Student: This site on phosphoribosyl-AMP cyclohydrolase from Bifidobacterium longum mixes charged and polar loops with strands bearing aromatic side chains. How can a binder cover the greasy parts while compensating polar groups for the water they lose?

The target sequence is: MTDTTYDNSTELDPRIAARLKRDAKGLVAAVIQQYDTREVLMVGYMNDEALRRTLTTGRVTFWSRSRQEYWRKGDTSGHVQYVKGVSLDCDGDALLVEVDQVGAACHTGKRSCFLEGGPLPVVEGHRPAEQ

The starting minibinder, 84 residues long, is: VDEKKLEEVREIMKEILKEQRILEALESIKNEVVRILGIPREFADMFLNSRLEMAAATAETNEELLEAMSKAVREAAIEYEKQQ

Predicted structure:
Amino acid sequence: MTDTTYDNSTELDPRIAARLKRDAKGLVAAVIQQYDTREVLMVGYMNDEALRRTLTTGRVTFWSRSRQEYWRKGDTSGHVQYVKGVSLDCDGDALLVEVDQVGAACHTGKRSCFLEGGPLPVVEGHRPAEQ
Amino acid sequence: VDEKKLEEVREIMKEILKEQRILEALESIKNEVVRILGIPREFADMFLNSRLEMAAATAETNEELLEAMSKAVREAAIEYEKQQ
């Protein structure tokens, strides 16, 4: 089924759809990571159709909960995310989307949204000393 | 920063966001920011294009989206004044 160079389906591949554990609104979280540096860039959300577009068009598409519409990353900002790989986590309730990110992922101009939010204070854990 | 004008823009954005899809809403909001606040278009582009995109990706409700955009408009106004 997925061995062709083009799938003319208007639906997400049923074998993939069957593996998803969607939240109450039909969404799966997508962690966006720069494909070469492994830097985590942002988190977005996808329904089945957003995932289908992401898997088949070479560009990341999200579902906007607040707008109730699809949006393709970069269409308003120019900061396109080119898809390099997509993986499900072990329970099927999160996606890892590896991308080649044009420019800044974050609206503030930071490469990663986690650079903008910045660190929270933390009490560091330590391994026991090795014997 | 003119708080009265910021509130005027916020109310207009609220109506725009109810009635228009993301791409049209962004252009309408930028037009109003330029008109009401006197911020150059390229400044509005810089602060708002990415912010609406990110807010659409992360906000759960229109109210959250409006708050994010209102903050972005305020930041744009503040930054423009610093450069004057």

Tutor: We can examine that by comparing each mutant with the baseline, meaning the best design so far. All the structures and outcomes here are a model's predictions, and none has been checked by experiment.

Student: What happens on changing the binder's serine 50 to glutamate?

Tutor: The mutant is about as likely to bind, by the model, so the baseline stays. In helix 3, Ser50 rests against the target's His107. Glutamate keeps that contact, touches Cys106, forms a salt bridge with Lys73 and hydrogen-bonds to Ser77 and His79. The cost of stripping water from a charge may cancel those gains.

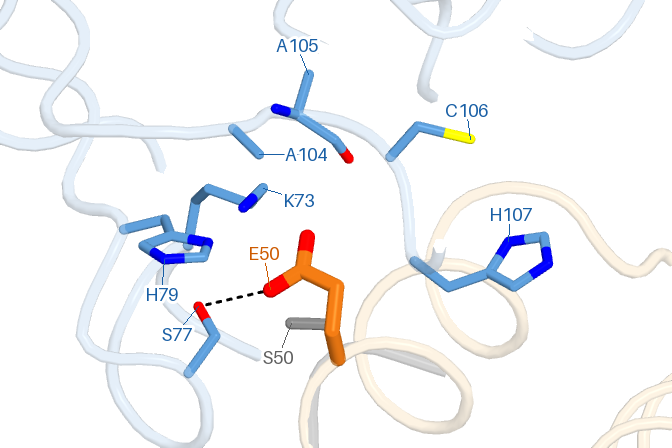
Serine 50 to glutamate, with the old side chain gray, the new one orange and target residues, including Lys73, Ser77, His79 and His107, blue. Throughout, dashed lines are the polar contacts of just the one model drawn; the text goes by what most predictions agree on, which may be fewer bonds.

Student: What about leucine 23 to methionine, alanine 56 to valine and asparagine 62 to glutamate together?

Tutor: By the model, this mutant is far more likely to bind, and it becomes the baseline. Met23 in helix 2 settles against the target's Asp75, which leucine only grazes. Val56 in helix 3 keeps a backbone hydrogen bond to the target's Ser64 and adds contact with Trp71. In helix 4, Glu62 gives up asparagine's hydrogen bond to the target's Arg67. Better packing may explain the gain, but no single replacement can take the credit.

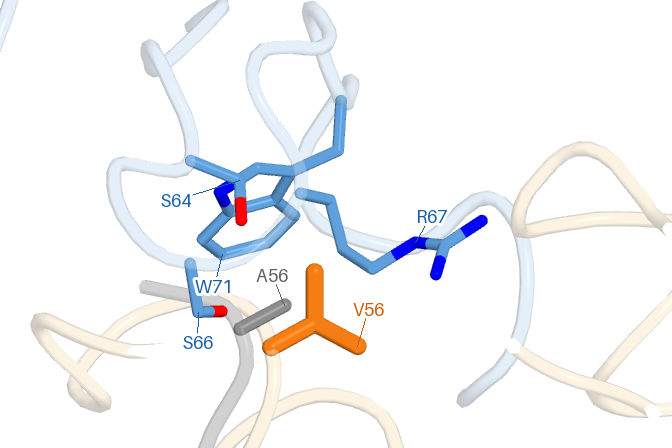
Alanine 56 to valine, beside the target's Ser64, Ser66, Arg67 and Trp71.

Student: And asparagine 49 to glycine?

Tutor: The predicted chance of binding hardly moves, and Asn49 stays. Glycine loses this helix 3 residue's packing and hydrogen bond with the target's Thr76. The binder's Lys30 picks up similar contacts, perhaps compensating.

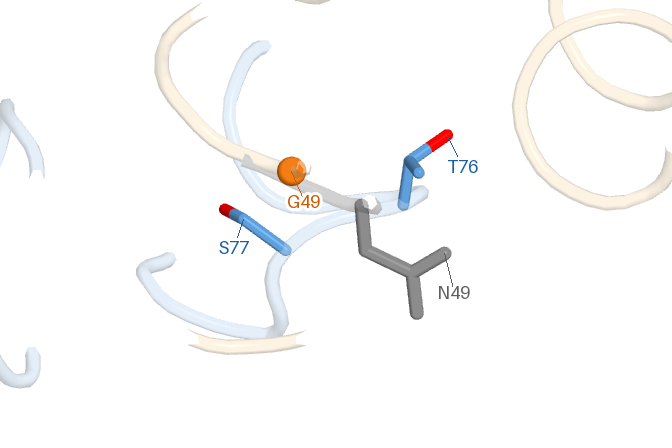
Asparagine 49 to glycine, near the target's Thr76 and Ser77.

Student: How does glutamate 53 to tyrosine fare?

Tutor: It is less likely to bind, by the model, and is set aside. From helix 3, Glu53 pairs with the target's Lys73 and hydrogen-bonds to Gly74, Thr76 and Ser77. Tyrosine lies against Trp71 and Lys73 but keeps only the Gly74 bond, and the binder shifts. That target loop seems to suit a carboxylate, which can accept several hydrogen bonds at once.

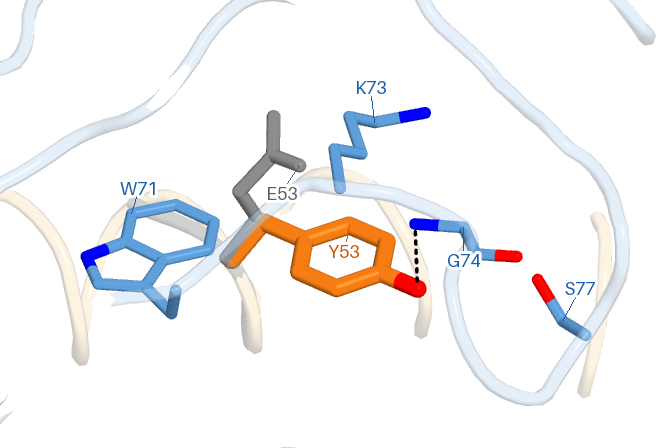
Glutamate 53 to tyrosine, with the old binder overlaid on the new pose, by the target's Trp71, Lys73, Gly74 and Ser77.

Student: What does threonine 58 to glutamine do?

Tutor: Binding becomes slightly more likely in the model, so Gln58 joins the baseline. Both residues bond to the target's Arg65 through the backbone of helix 3, leaving the small gain unexplained.

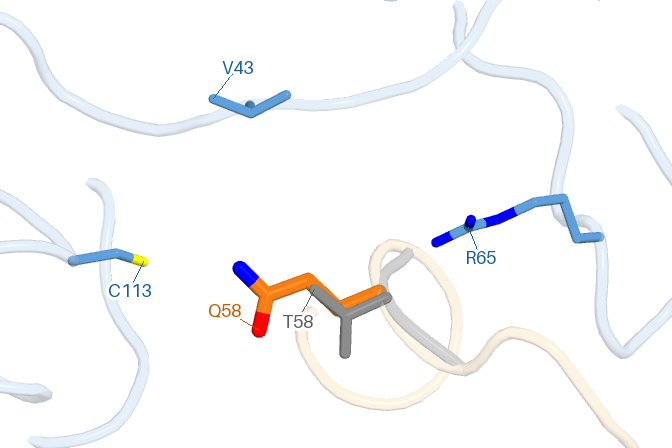
Threonine 58 to glutamine, with the target's Val43, Arg65 and Cys113.

Student: And leucine 17 to tryptophan?

Tutor: The model rates it slightly more likely to bind, and it is carried forward. Trp17 in helix 1 retains the backbone hydrogen bond to the target's Arg67 and also packs against that residue, though the binder's Gln20 loses its own bond there. A broad aromatic ring is plausibly a good partner for arginine.

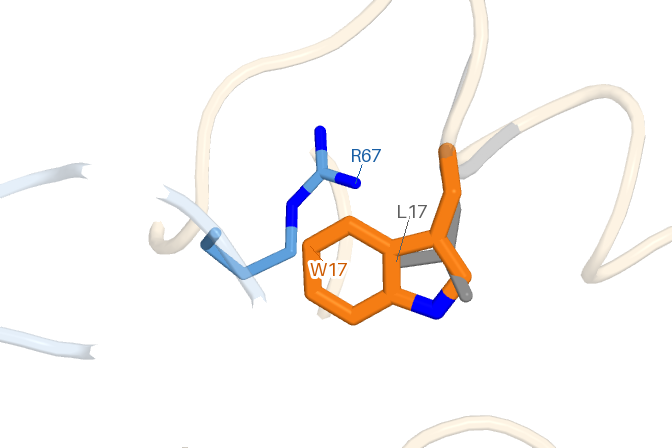
Leucine 17 to tryptophan, beside the target's Arg67.

Student: What if we then change tryptophan 17 to tyrosine?

Tutor: That mutant is far less likely to bind, by the model, so Trp17 remains. Tyrosine makes the same kinds of contact with the target's Arg67, while contacts elsewhere, particularly around the target's Trp71, are reshuffled. These changes don't explain so large a drop, nor does size alone, since leucine trails tryptophan only slightly.

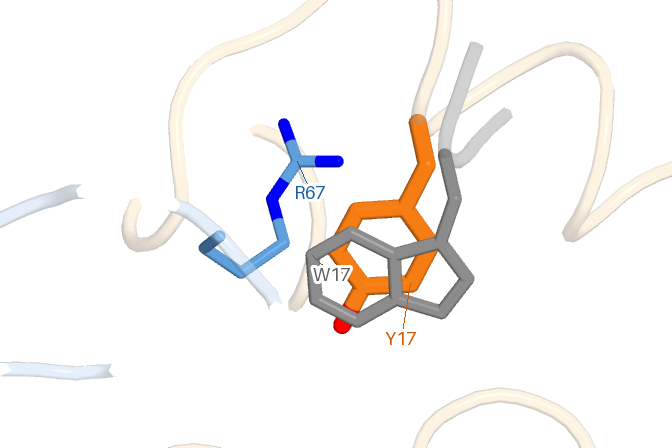
Tryptophan 17 to tyrosine, beside the target's Arg67.

Student: How about glutamate 62 to threonine?

Tutor: Binding is predicted to be less likely, and glutamate is kept. In the current baseline, Glu62 forms a salt bridge with the target's Arg67, whereas the short, neutral threonine merely brushes Ser66. Losing the charge pair is the probable cost.

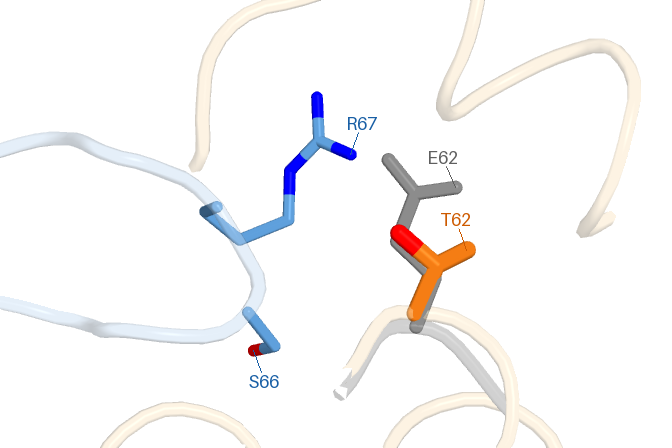
Glutamate 62 to threonine, near the target's Ser66 and Arg67.

Student: What comes of alanine 57 to isoleucine?

Tutor: It is far more likely to bind, by the model, and becomes the baseline. Ala57 in helix 3 touches only the target's Trp71; isoleucine reaches Phe62 and Lys73 too. The binder's Ile22, Met23 and Leu26 also close around Trp71, although its Glu53 loses some loop contacts. The larger side chain appears to complete a hydrophobic cluster.

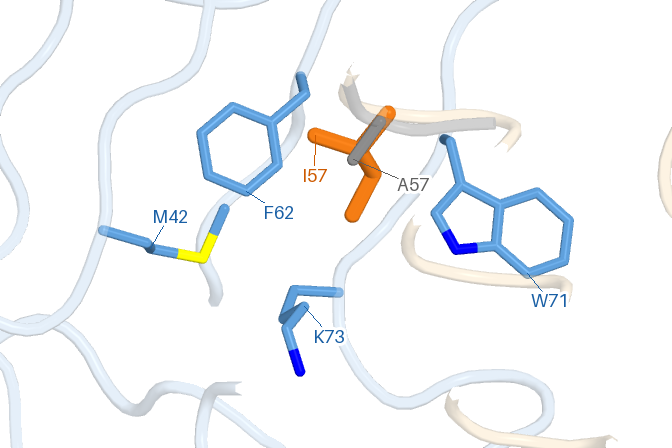
Alanine 57 to isoleucine, among the target's Met42, Phe62, Trp71 and Lys73.

Student: And alanine 59 to serine?

Tutor: The model sees no real difference, so alanine stays. Either residue in this loop position makes a backbone-to-backbone hydrogen bond with the target's Ser66, which presumably leaves the added hydroxyl little to contribute.

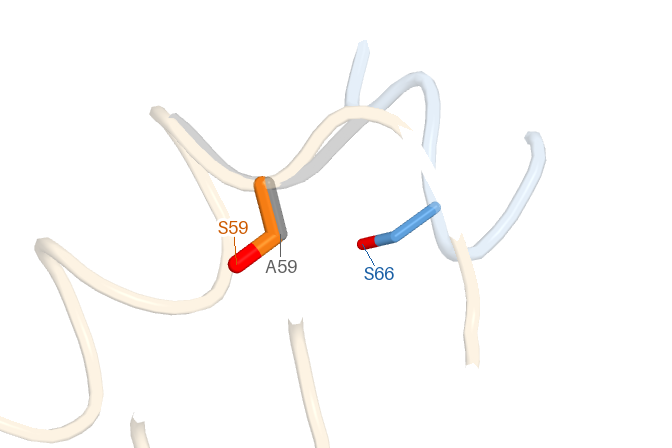
Alanine 59 to serine, next to the target's Ser66.

Student: What does glutamate 53 to tyrosine do on this baseline?

Tutor: Here the model makes binding far less likely, and Glu53 is retained. Glutamate has a salt bridge to the target's Lys73 and hydrogen bonds to Trp71, Gly74, Asp75 and Ser77. Tyrosine manages only a hydrogen bond to Lys73, and the binder shifts again. New contacts with the target's His107 and Thr108 apparently cannot replace that network.

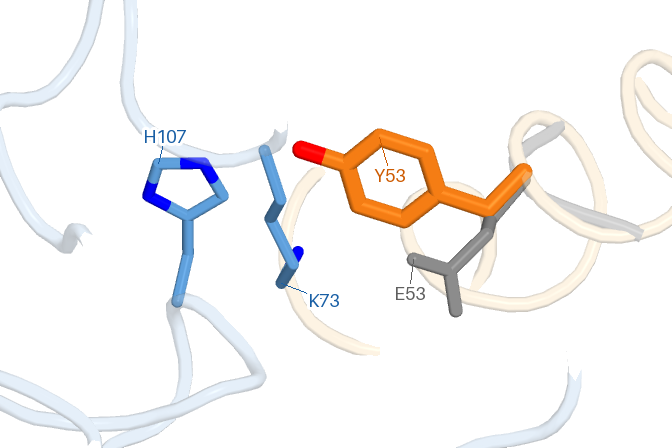
Glutamate 53 to tyrosine, with the old binder overlaid on the new pose, by the target's Lys73 and His107.

Student: What about arginine 21 to lysine?

Tutor: Binding is about equally likely in the model, and the baseline stands. Lysine in this loop still leans on the target's Glu69 but lacks arginine's salt bridge, suggesting that this bridge matters little.

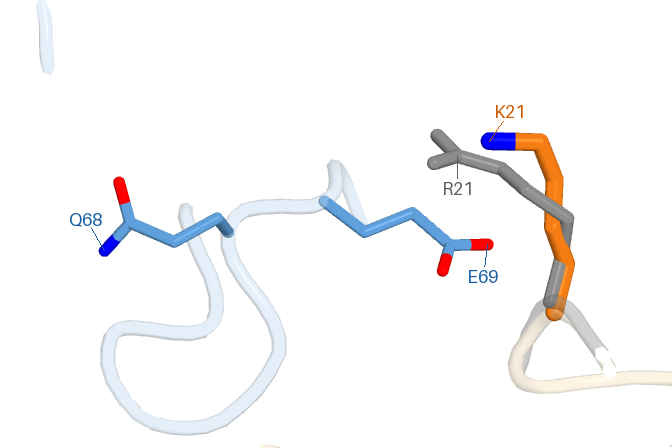
Arginine 21 to lysine, near the target's Gln68 and Glu69.

Student: And leucine 26 to glutamine?

Tutor: This leaves the modelled likelihood of binding much the same, so Leu26 stays. The helix 2 position trades packing against the target's Trp71 for contact and a hydrogen bond with Thr76, seemingly an even exchange.

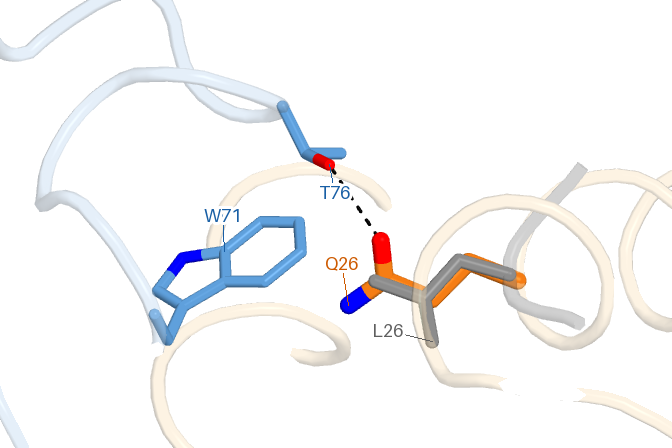
Leucine 26 to glutamine, with the target's Trp71 and Thr76.

Student: How does glutamate 60 to aspartate compare?

Tutor: It comes out roughly level in the model and is not adopted. Glu60, in a loop, lies against the target's Arg65, while aspartate forms salt bridges with Lys25 and Arg65. However, the binder's Gln58 and Ala59 lose their backbone bonds to the target, which may offset the benefit.

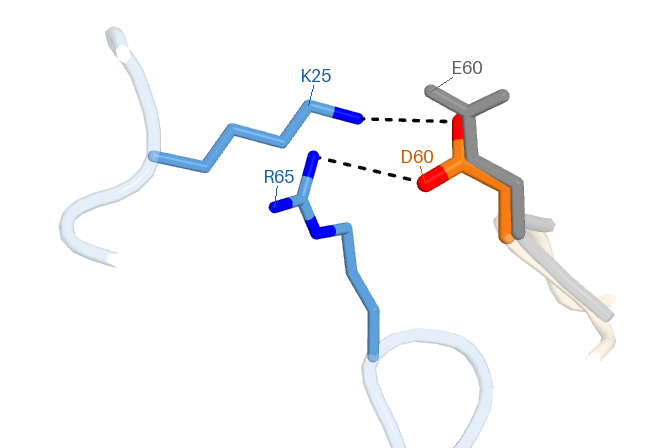
Glutamate 60 to aspartate, near the target's Lys25 and Arg65.

Student: What happens with arginine 21 to leucine?

Tutor: By the model, it is about as likely to bind, so arginine remains. Leucine loses the salt bridge but keeps contact with the target's Glu69. Together with the lysine mutant, this suggests that the position needs no charge.

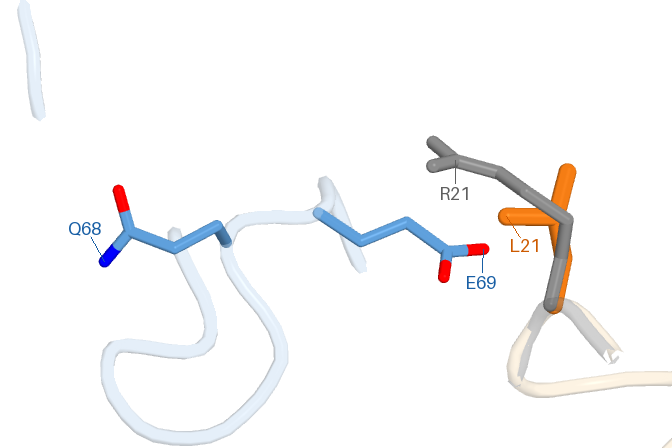
Arginine 21 to leucine, near the target's Gln68 and Glu69.

Student: And valine 56 to leucine?

Tutor: The model finds this mutant less likely to bind, and Val56 stays. Both residues bond through their backbone to the target's Ser64 and touch Trp71. Leucine's longer shape may fit less comfortably, but the contacts give no clear reason.

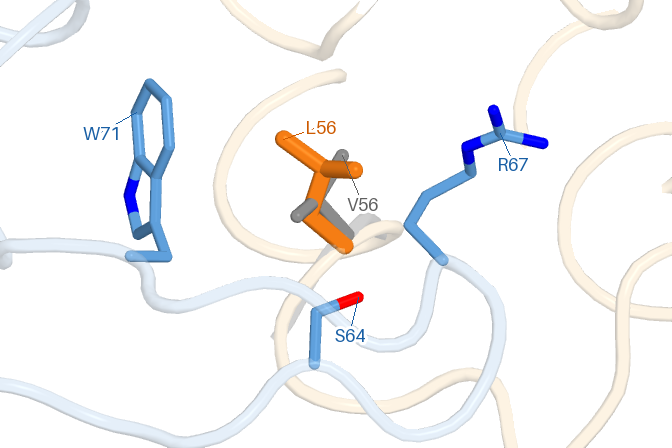
Valine 56 to leucine, beside the target's Ser64, Arg67 and Trp71.

Student: Which design ranks highest overall?

Tutor: The one carrying Trp17, Met23, Val56, Ile57, Gln58 and Glu62. By the model, it is far more likely to bind than the starting design, and its interface is predicted with confidence.

Its sequence is: VDEKKLEEVREIMKEIWKEQRIMEALESIKNEVVRILGIPREFADMFLNSRLEMAVIQAETEEELLEAMSKAVREAAIEYEKQQ

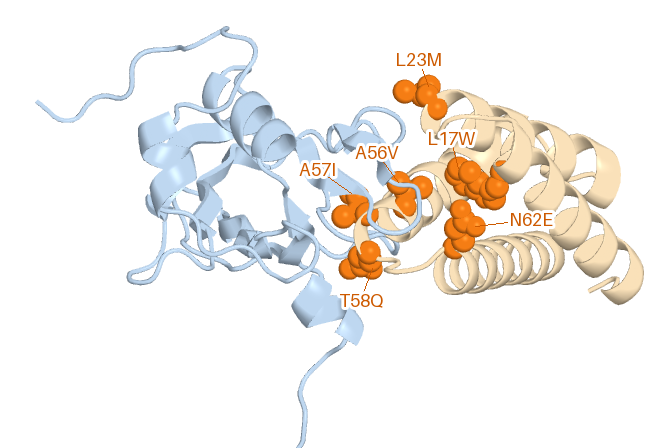
The whole final complex, with the target pale blue, the binder pale orange and side chains that differ from the start as orange spheres.

Student: So what does this target want from a binder?

Tutor: The predictions favor a hydrophobic cluster beside a charged anchor. The binder's Ile57 covers the target's Phe62 and Trp71, with binder residues Ile22, Met23, Leu26 and Val56 gathered around that same tryptophan. The anchor is the binder's Glu53, whose carboxylate engages the target's Lys73 and the loop following it. The target's Arg67 is best served by tryptophan at binder position 17 and, judging from the threonine comparison, glutamate at 62. Backbone hydrogen bonds to the target's Ser64, Arg65 and Ser66 extend the interface, as does helix 3 packing against the target's His107.

The predictions disfavor tyrosine at binder positions 17 and 53, leucine at 56 and threonine at 62. Positions 21, 26, 49, 50, 59 and 60 tolerate the replacements tried, and extra salt bridges from 50 or 60 bring no predicted advantage.